# Substitutions in a nanobody designed against an MmcQ/YjbR family protein

The target is an MmcQ/YjbR family DNA-binding protein from Actinomycetes.

Target sequence: MTGWGEQDRRAAEERLRTIVADLPGTSAEESHGHVGFFVRGKRFAWLLVNHHDDGRLAVWVKAPPGEQEALVSSAPEHYFVPPYLGTRGWLGVRLDGEPDWGEITGLLDQGWRLNAGSRLRAELDS

Starting nanobody, numbered sequentially along the chain: QWQLVESGGGLVQAGGSLRLSCTASGFRFRRNPTGWYRQTAGNEREWVAFILISGIAKYADSVEGRFTISRDNAKNTVYLQMNSLKPEDTAVYYCAANIIDDEDDEWVQYWGQGTPVTVSS

The two are predicted to dock like this:
């Protein structure tokens, strides 16, 4: 059983905000205890806190083709198909427990790259 | 424009090893997620291994502990080291990478032509 509380939620949010702030052109918007992360006005990641009483602390991230299937099949205790966006290839990543923040940093980079456009990607890659 | 070229396949006895290579031109593996897939006769392609942009590797249950995916950013090459090979590993192995099409801001998955691997008993 994975338990988490408000302290865990705050720590995860702070880690995500720090990672995303290093990605050019990003913003964050809090609504109803959840935090959306955007670039060029498009959401690429979404911190979901106990979404519809699912008991999870998770980030949903836009993922490239094949990645949702690979990660969910190899580690279903850490990854899941999120509602609404799962049919569009988004990946749910549990933050409750001991997540691998190096892996999450890479996943956020991927989601950001899709929405960022070539100019912002070149800025980061320079 | 973008190319993926697999190599390293061949015939090997059960228990043996092979190293597959996938070299890219026109884009960098460092920034584009890449995986290995395989296809046996009469079946759909199945995922074998994936390397995230972070460099973290993930494997299908059937190959975990025997196969290792790695990336050499200087050579722009992704490898699949296949050890303790079994006859059921016989397949055509494909490298696939996800590249963003700048005009449409969409991931596009590109595939190599495949490299056949035969494992004899």
């Amino acid at each position: 059983m994975t338990g988490w509380g408000e302290q865990d939620r705050r720590a995860a949010e702070e880690r995500l905000r720090t990672i995303v702030a290093d990605l050019p052109g990003t913003s964050a918007e809090e609504s109803h205890g959840h935090v959306g992360f955007f670039v060029r006005g498009k959401r690429f990641a979404w911190l979901l806190v106990n979404h519809h009483d699912d008991g999870r602390l998770a980030v949903w991230v836009k993922a490239p083709p094949g990645e949702q299937e690979a990660l969910v099949s190899s580690a279903p205790e850490h990854y899941f198909v999120p509602p609404y966006l799962g049919t569009r290839g988004w990946l749910g990543v549990r933050l409750d427990g001991e997540p691998d923040w190096g892996e999450i940093t890479g996943l956020l980079d991927q989601g950001w790259r899709l929405n960022a456009g070539s100019r912002l990607r070149a800025e980061l890659d320079s | 424009q973008w190319q993926l070229v697999e190599s390293g396949g061949g015939l090997v006895q059960a228990g043996g090893s092979l190293r597959l290579s996938c070299t890219a031109s026109g884009f960098r593996f460092r920034r584009n997620p890449t995986g290995w897939y395989r296809q046996t006769a009469g079946n759909e392609r199945e995922w074998v291994a994936f390397i995230l942009i972070s460099g973290i590797a993930k494997y299908a249950d059937s190959v975990e502990g025997r196969f290792t995916i790695s990336r050499d950013n200087a050579k722009n090459t992704v490898y699949l080291q296949m050890n303790s090979l079994k006859p059921e590993d016989t397949a055509v192995y494909y490298c696939a990478a996800n590249i963003i099409d700048d005009e449409d801001d969409e991931w596009v998955q590109y595939w190599g032509q495949g490299t056949p691997v035969t494992v004899s008993s």

All structures and effects on binding described here are computed predictions, not laboratory measurements.

## 1. W107L

The substitution W107L, in CDR3, is predicted to be harmful relative to the starting design, which remains the reference. The binder's Trp107 lies against Pro64, Pro65, Gln110 and Leu114 of the target, bridging a loop and a helix. Leucine keeps the prolines and Leu114 but no longer reaches Gln110, and the binder's Pro33 loses its packing too. The broad indole ring probably fills this space better than a smaller side chain.

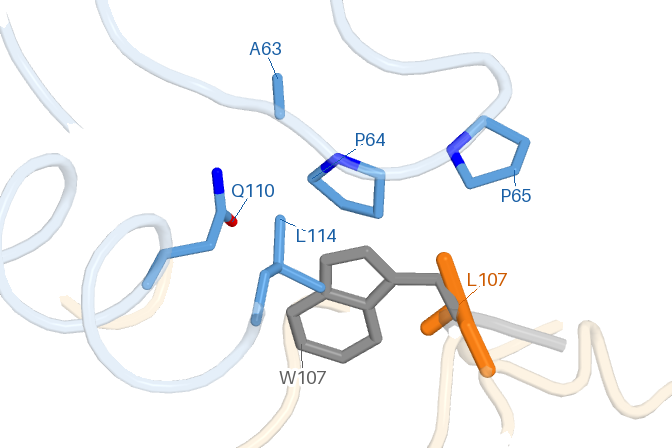
W107L beside target Pro64, Pro65, Gln110 and Leu114, with the old side chain in gray, the new one in orange and target residues in blue. The close-ups each come from a single predicted structure, whose polar contacts are dashed; the description keeps to bonds found in a majority of the models.

## 2. D105P and E106Y

Together, the CDR3 substitutions D105P and E106Y are predicted to be harmful, and neither is kept. Proline gives up the salt bridge from Asp105 to target Arg40 and only grazes target Lys42 and Leu114. Tyr106, like the glutamate before it, hardly meets Leu114, while the binder's Trp107 loses target Gln110. Proline may constrain the loop unfavorably, but the two effects cannot be separated.

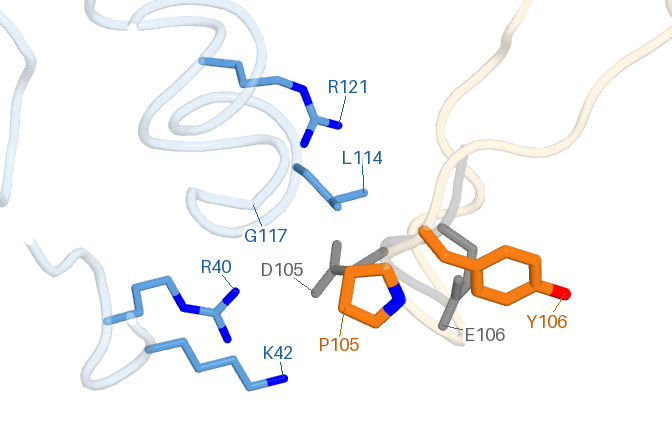
D105P and E106Y with target Arg40, Lys42 and Leu114.

## 3. N98Y

N98Y, also in CDR3, is predicted to be severely harmful, so the reference stands. The binder's Asn98 rests on target Pro64 and hydrogen-bonds to the backbone of Pro65. With tyrosine, the nanobody cannot be placed reliably on the target, leaving no new contacts to interpret. A rigid ring plausibly does not fit this close to the target loop.

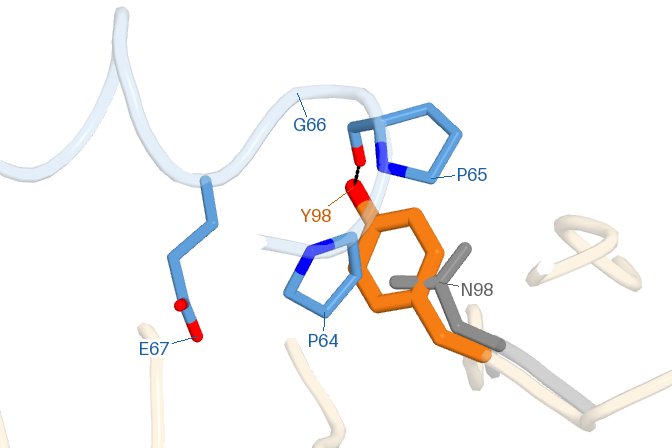
N98Y beside the target segment from Pro64 to Glu67.

## 4. R31N and N98Y

Pairing R31N in CDR1 with N98Y is likewise predicted to be very harmful, and the pair is discarded. In the reference, the binder's Arg31 forms a salt bridge and a backbone hydrogen bond with target Asp125, while sitting near the like charge of target Arg113. The variant again has no dependable placement. Since N98Y alone has that effect, this step says little about Asn31.

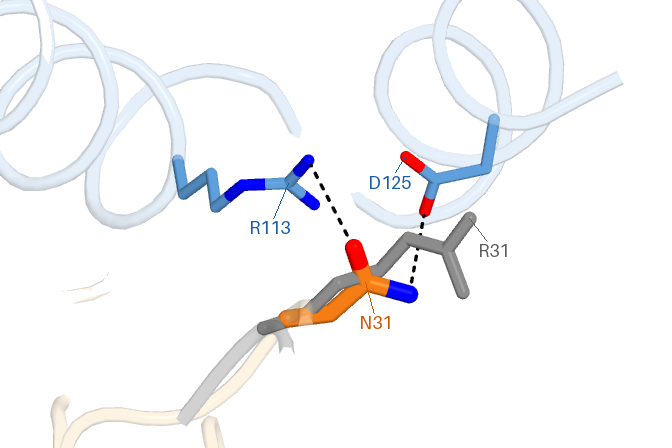
R31N with target Arg113 and Asp125.

## 5. I56S

In CDR2, I56S is predicted to be helpful, and the variant becomes the reference. The binder's Ile56 presses a nonpolar side chain against target Glu103, whereas serine keeps the contact and adds a hydrogen bond. A hydroxyl is probably the better partner for this carboxylate. Nearby, the binder's Leu52 gains contact with target Leu71 and its Lys58 hydrogen-bonds to target Tyr79, although its Pro33 loses target Gln110.

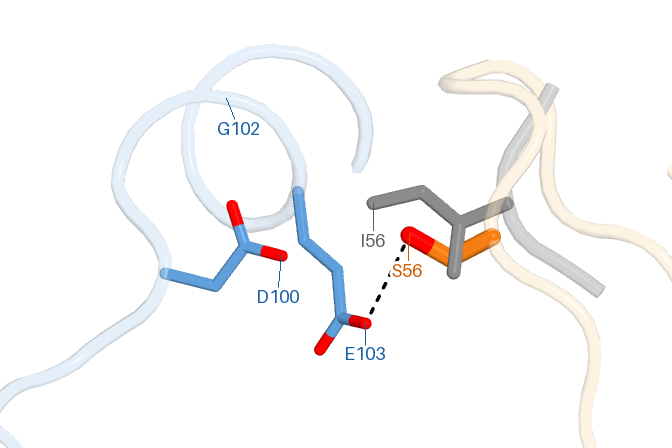
I56S with target Asp100, Gly102 and Glu103.

## 6. R31Y and L52F

The prediction for R31Y in CDR1 with L52F in CDR2 is harmful, leaving the reference unchanged. The binder's Tyr31 still lies against target Arg113 and Asp125, without arginine's repulsion from the former or salt bridge to the latter. Its Phe52 keeps target Glu103 but exchanges Glu67 and Leu71 for Leu107, and the bond from binder Ser56 to Glu103 disappears. This disturbance of CDR2 is a plausible cause, though the step isolates neither substitution.

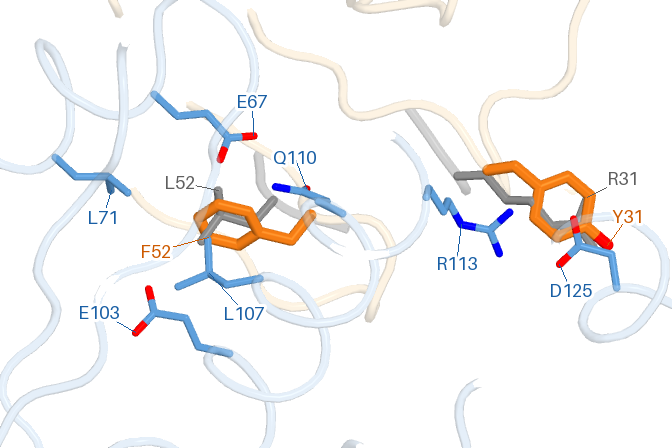
L52F and R31Y with target Glu67, Leu71, Glu103, Leu107, Arg113 and Asp125.

## 7. F50E and Q109Y

F50E in CDR2 and Q109Y in CDR3 are jointly predicted to be strongly harmful and are not retained. The binder's Phe50 covers target Glu67 and Ala70; glutamate removes that packing and puts a negative charge beside Glu67. Binder position 109 only brushes target Pro65 with either side chain. Repulsion and lost packing at position 50 are therefore the likelier explanation, although F50E is not examined alone.

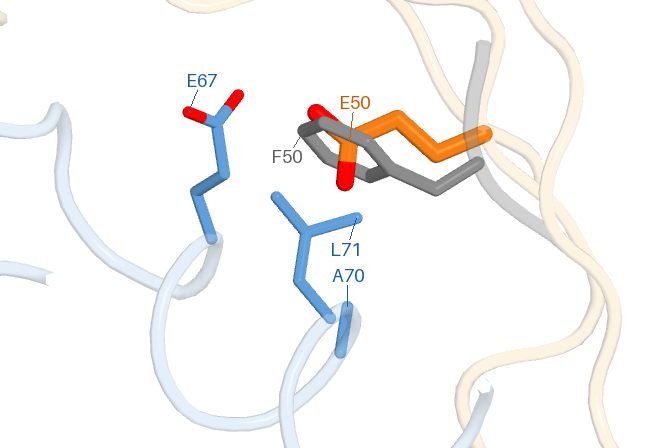
F50E with target Glu67, Ala70 and Leu71.

## 8. N98R

N98R is predicted to be harmful, and Asn98 stays in CDR3. Arginine preserves both the packing against target Pro64 and the hydrogen bond to the Pro65 backbone, so the contacts do not explain the result. Taken with N98Y, it suggests that this position prefers a compact side chain.

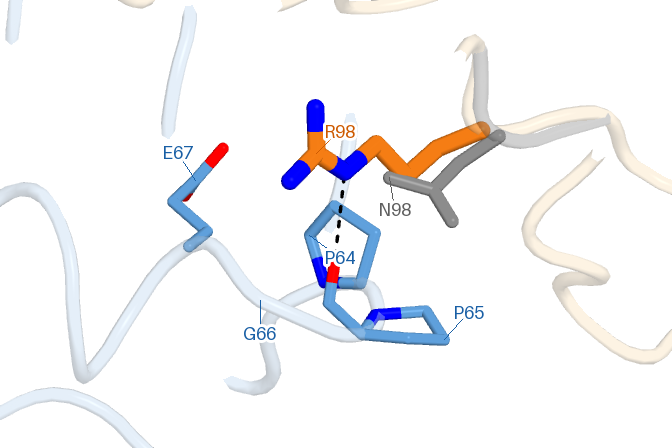
N98R beside target Pro64, Pro65, Gly66 and Glu67.

## 9. R31N and I53D

A harmful effect is predicted for R31N combined with I53D in CDR2, and both are dropped. The binder's Asn31 still touches target Arg113 but loses Asp125, including the salt bridge. Its Ile53 rests on target Gln110, whereas the shorter, charged aspartate finds no stable partner. Each substitution removes contact, so either could be responsible.

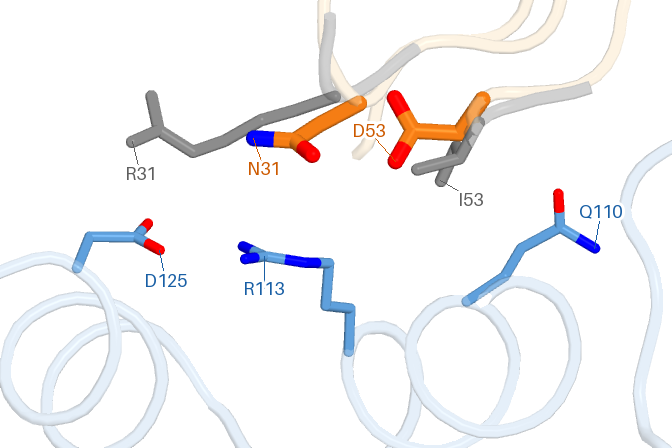
R31N and I53D with target Gln110, Arg113 and Asp125.

## 10. L52F

On its own, L52F is predicted to be markedly harmful, so the binder keeps Leu52. Leucine contacts target Glu67, Leu71 and Glu103, while phenylalanine lies along Glu103, Gly106 and Leu107. The binder's Ser56 again loses its hold on Glu103, suggesting that the larger ring disrupts the fit of its neighbor. The penalty is greater than in step 6, against the same reference, which implies that R31Y offsets part of it there.

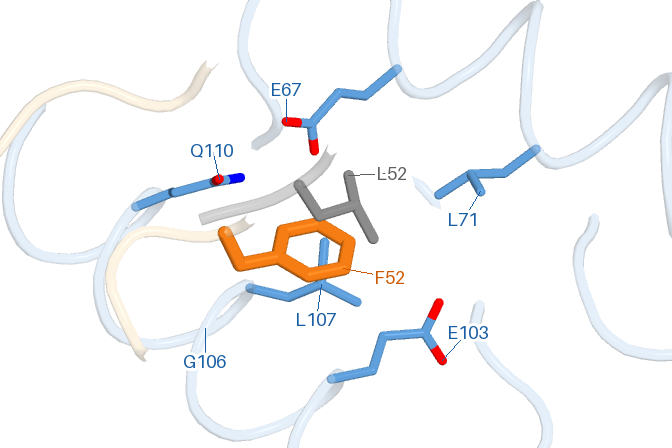
L52F among target Glu67, Leu71, Glu103, Gly106 and Leu107.

## 11. D105S

The CDR3 substitution D105S is predicted to be helpful and joins I56S in the reference. Beforehand, the binder's Asp105 forms salt bridges with target Arg40 and Arg121. Serine replaces these with a hydrogen bond to target Lys42; meanwhile, binder Trp107 gains target Lys62, and binder Lys58 loses target Tyr79. Salt bridges do not always repay the cost of removing water from charged groups, and a small neutral residue may sit here more easily. Unlike the proline of step 2, serine also offers a hydroxyl and leaves the backbone flexible.

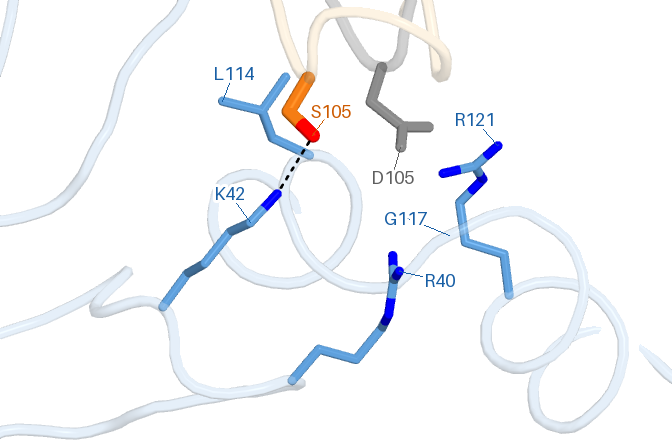
D105S with target Arg40, Lys42 and Arg121.

## 12. I53Q and I100Y

Introducing I53Q in CDR2 with I100Y in CDR3 is predicted to be harmful, and the reference holds. The binder's Gln53 keeps target Gln110 and adds a hydrogen bond to Asp109. Its Tyr100 keeps target Arg113, Leu114 and Arg121 and adds one to the Leu114 backbone. However, binder Arg31, Ser56 and Trp107 lose packing against target Asp125, Glu103 and Lys62, respectively. The new bonds may come at the expense of fit elsewhere, though neither substitution can be singled out.

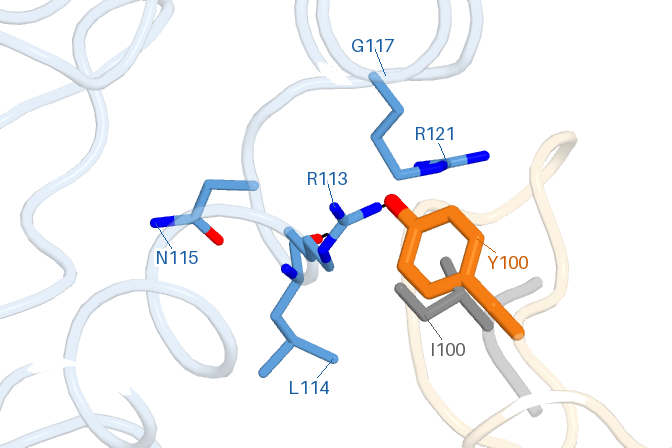
I100Y with target Arg113, Leu114 and Arg121.

## 13. R31Y and N32S

The adjacent CDR1 substitutions R31Y and N32S are predicted to be helpful, and both enter the reference. The binder's Tyr31 retains packing against target Arg113 and Asp125, giving up the salt bridge but also removing a positive charge from beside Arg113. Binder position 32 has no lasting target contact before or after. In CDR3, Glu106 gains a salt bridge to target Lys62, as Trp107 loses target Lys62 and Ala63. Relief of repulsion with packing preserved would agree with steps 6 and 10, but Ser32 may also contribute.

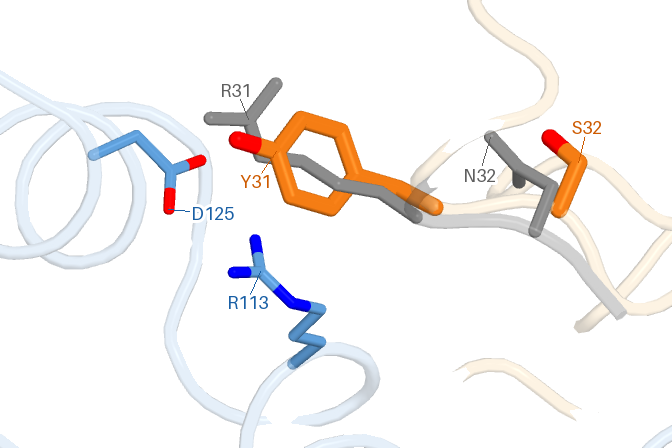
R31Y and N32S with target Arg113 and Asp125.

## 14. I100N

For I100N in CDR3, the predicted effect is harmful, and isoleucine is retained. The binder's Ile100 lies against target Arg113 and Leu114. Asparagine keeps Leu114 but trades the Arg113 packing for a hydrogen bond to that residue's backbone. Binder Leu52 and Ser56 also lose packing with target Glu103, and the salt bridge to target Lys62 disappears. An aliphatic side chain probably better suits the surface formed by leucine and the hydrocarbon stem of arginine.

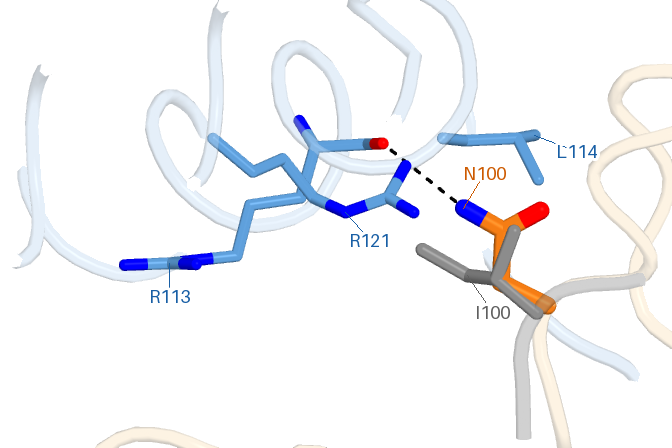
I100N with target Arg113, Leu114 and Arg121.

## 15. W107Y

W107Y is predicted to be harmful and is not carried forward. In place of the CDR3 tryptophan, tyrosine keeps target Pro64, Gln110 and Leu114 and hydrogen-bonds to the Gln110 backbone, but it loses Pro65. The salt bridge from binder Glu106 to target Lys62 is lost as well. Leucine and tyrosine each cover only part of this patch, which suggests that the full breadth of tryptophan matters.

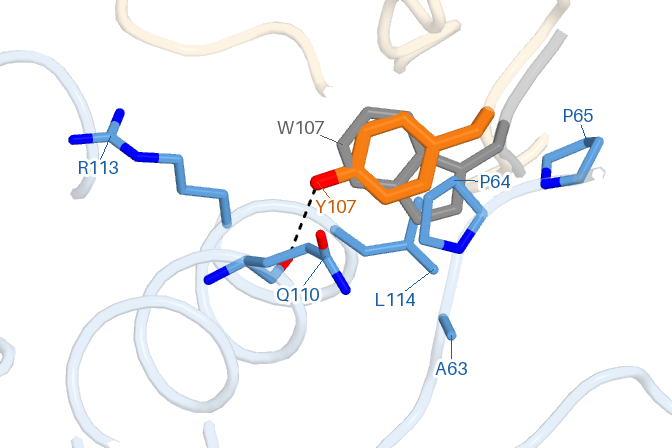
W107Y with target Pro64, Pro65, Gln110 and Leu114.

## The final design and the target's preferences

The best design overall is the reference from step 13, carrying R31Y, N32S, I56S and D105S. Together these substitutions are predicted to be very helpful relative to the start, and the interface is modelled with confidence.

Final sequence: QWQLVESGGGLVQAGGSLRLSCTASGFRFRYSPTGWYRQTAGNEREWVAFILISGSAKYADSVEGRFTISRDNAKNTVYLQMNSLKPEDTAVYYCAANIIDDEDSEWVQYWGQGTPVTVSS

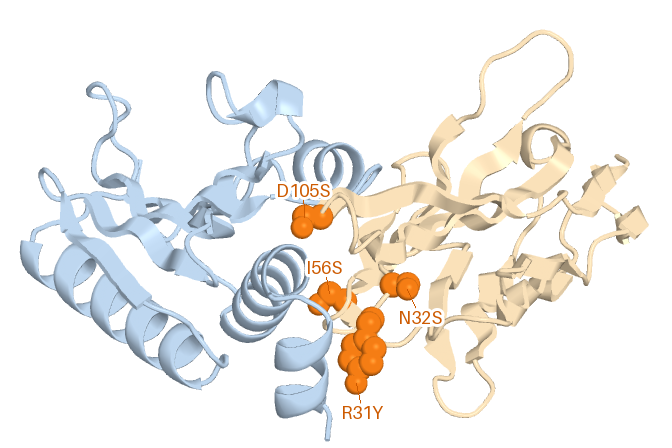
The final complex, with the target in pale blue, the binder in pale orange and the substituted side chains as orange spheres.

The predictions favor a binder that covers the target's Pro64–Pro65 loop and the neighboring helices with closely fitted side chains. In CDR3, this means a broad tryptophan at 107, a compact asparagine at 98 bonded to the loop backbone, and an aliphatic isoleucine at 100. In CDR2, it means leucine at 52 and a small hydrogen-bond donor at 56 facing target Glu103. Binder Phe50 and Ile53 also appear worth keeping, although both are varied only in pairs.

Near the target's basic residues, the predictions favor neutral side chains at two binder positions: serine at 105 and, probably, tyrosine at 31. The final model also has salt bridges from binder Lys58, Asp102 and Glu106 to target Glu103, Arg121 and Lys62, respectively, though no step isolates their value.

The predictions disfavor extra bulk at binder positions 52 and 98, smaller residues at 107 and, most likely, a negative charge beside target Glu67. They also disfavor gaining a hydrogen bond at the price of existing packing.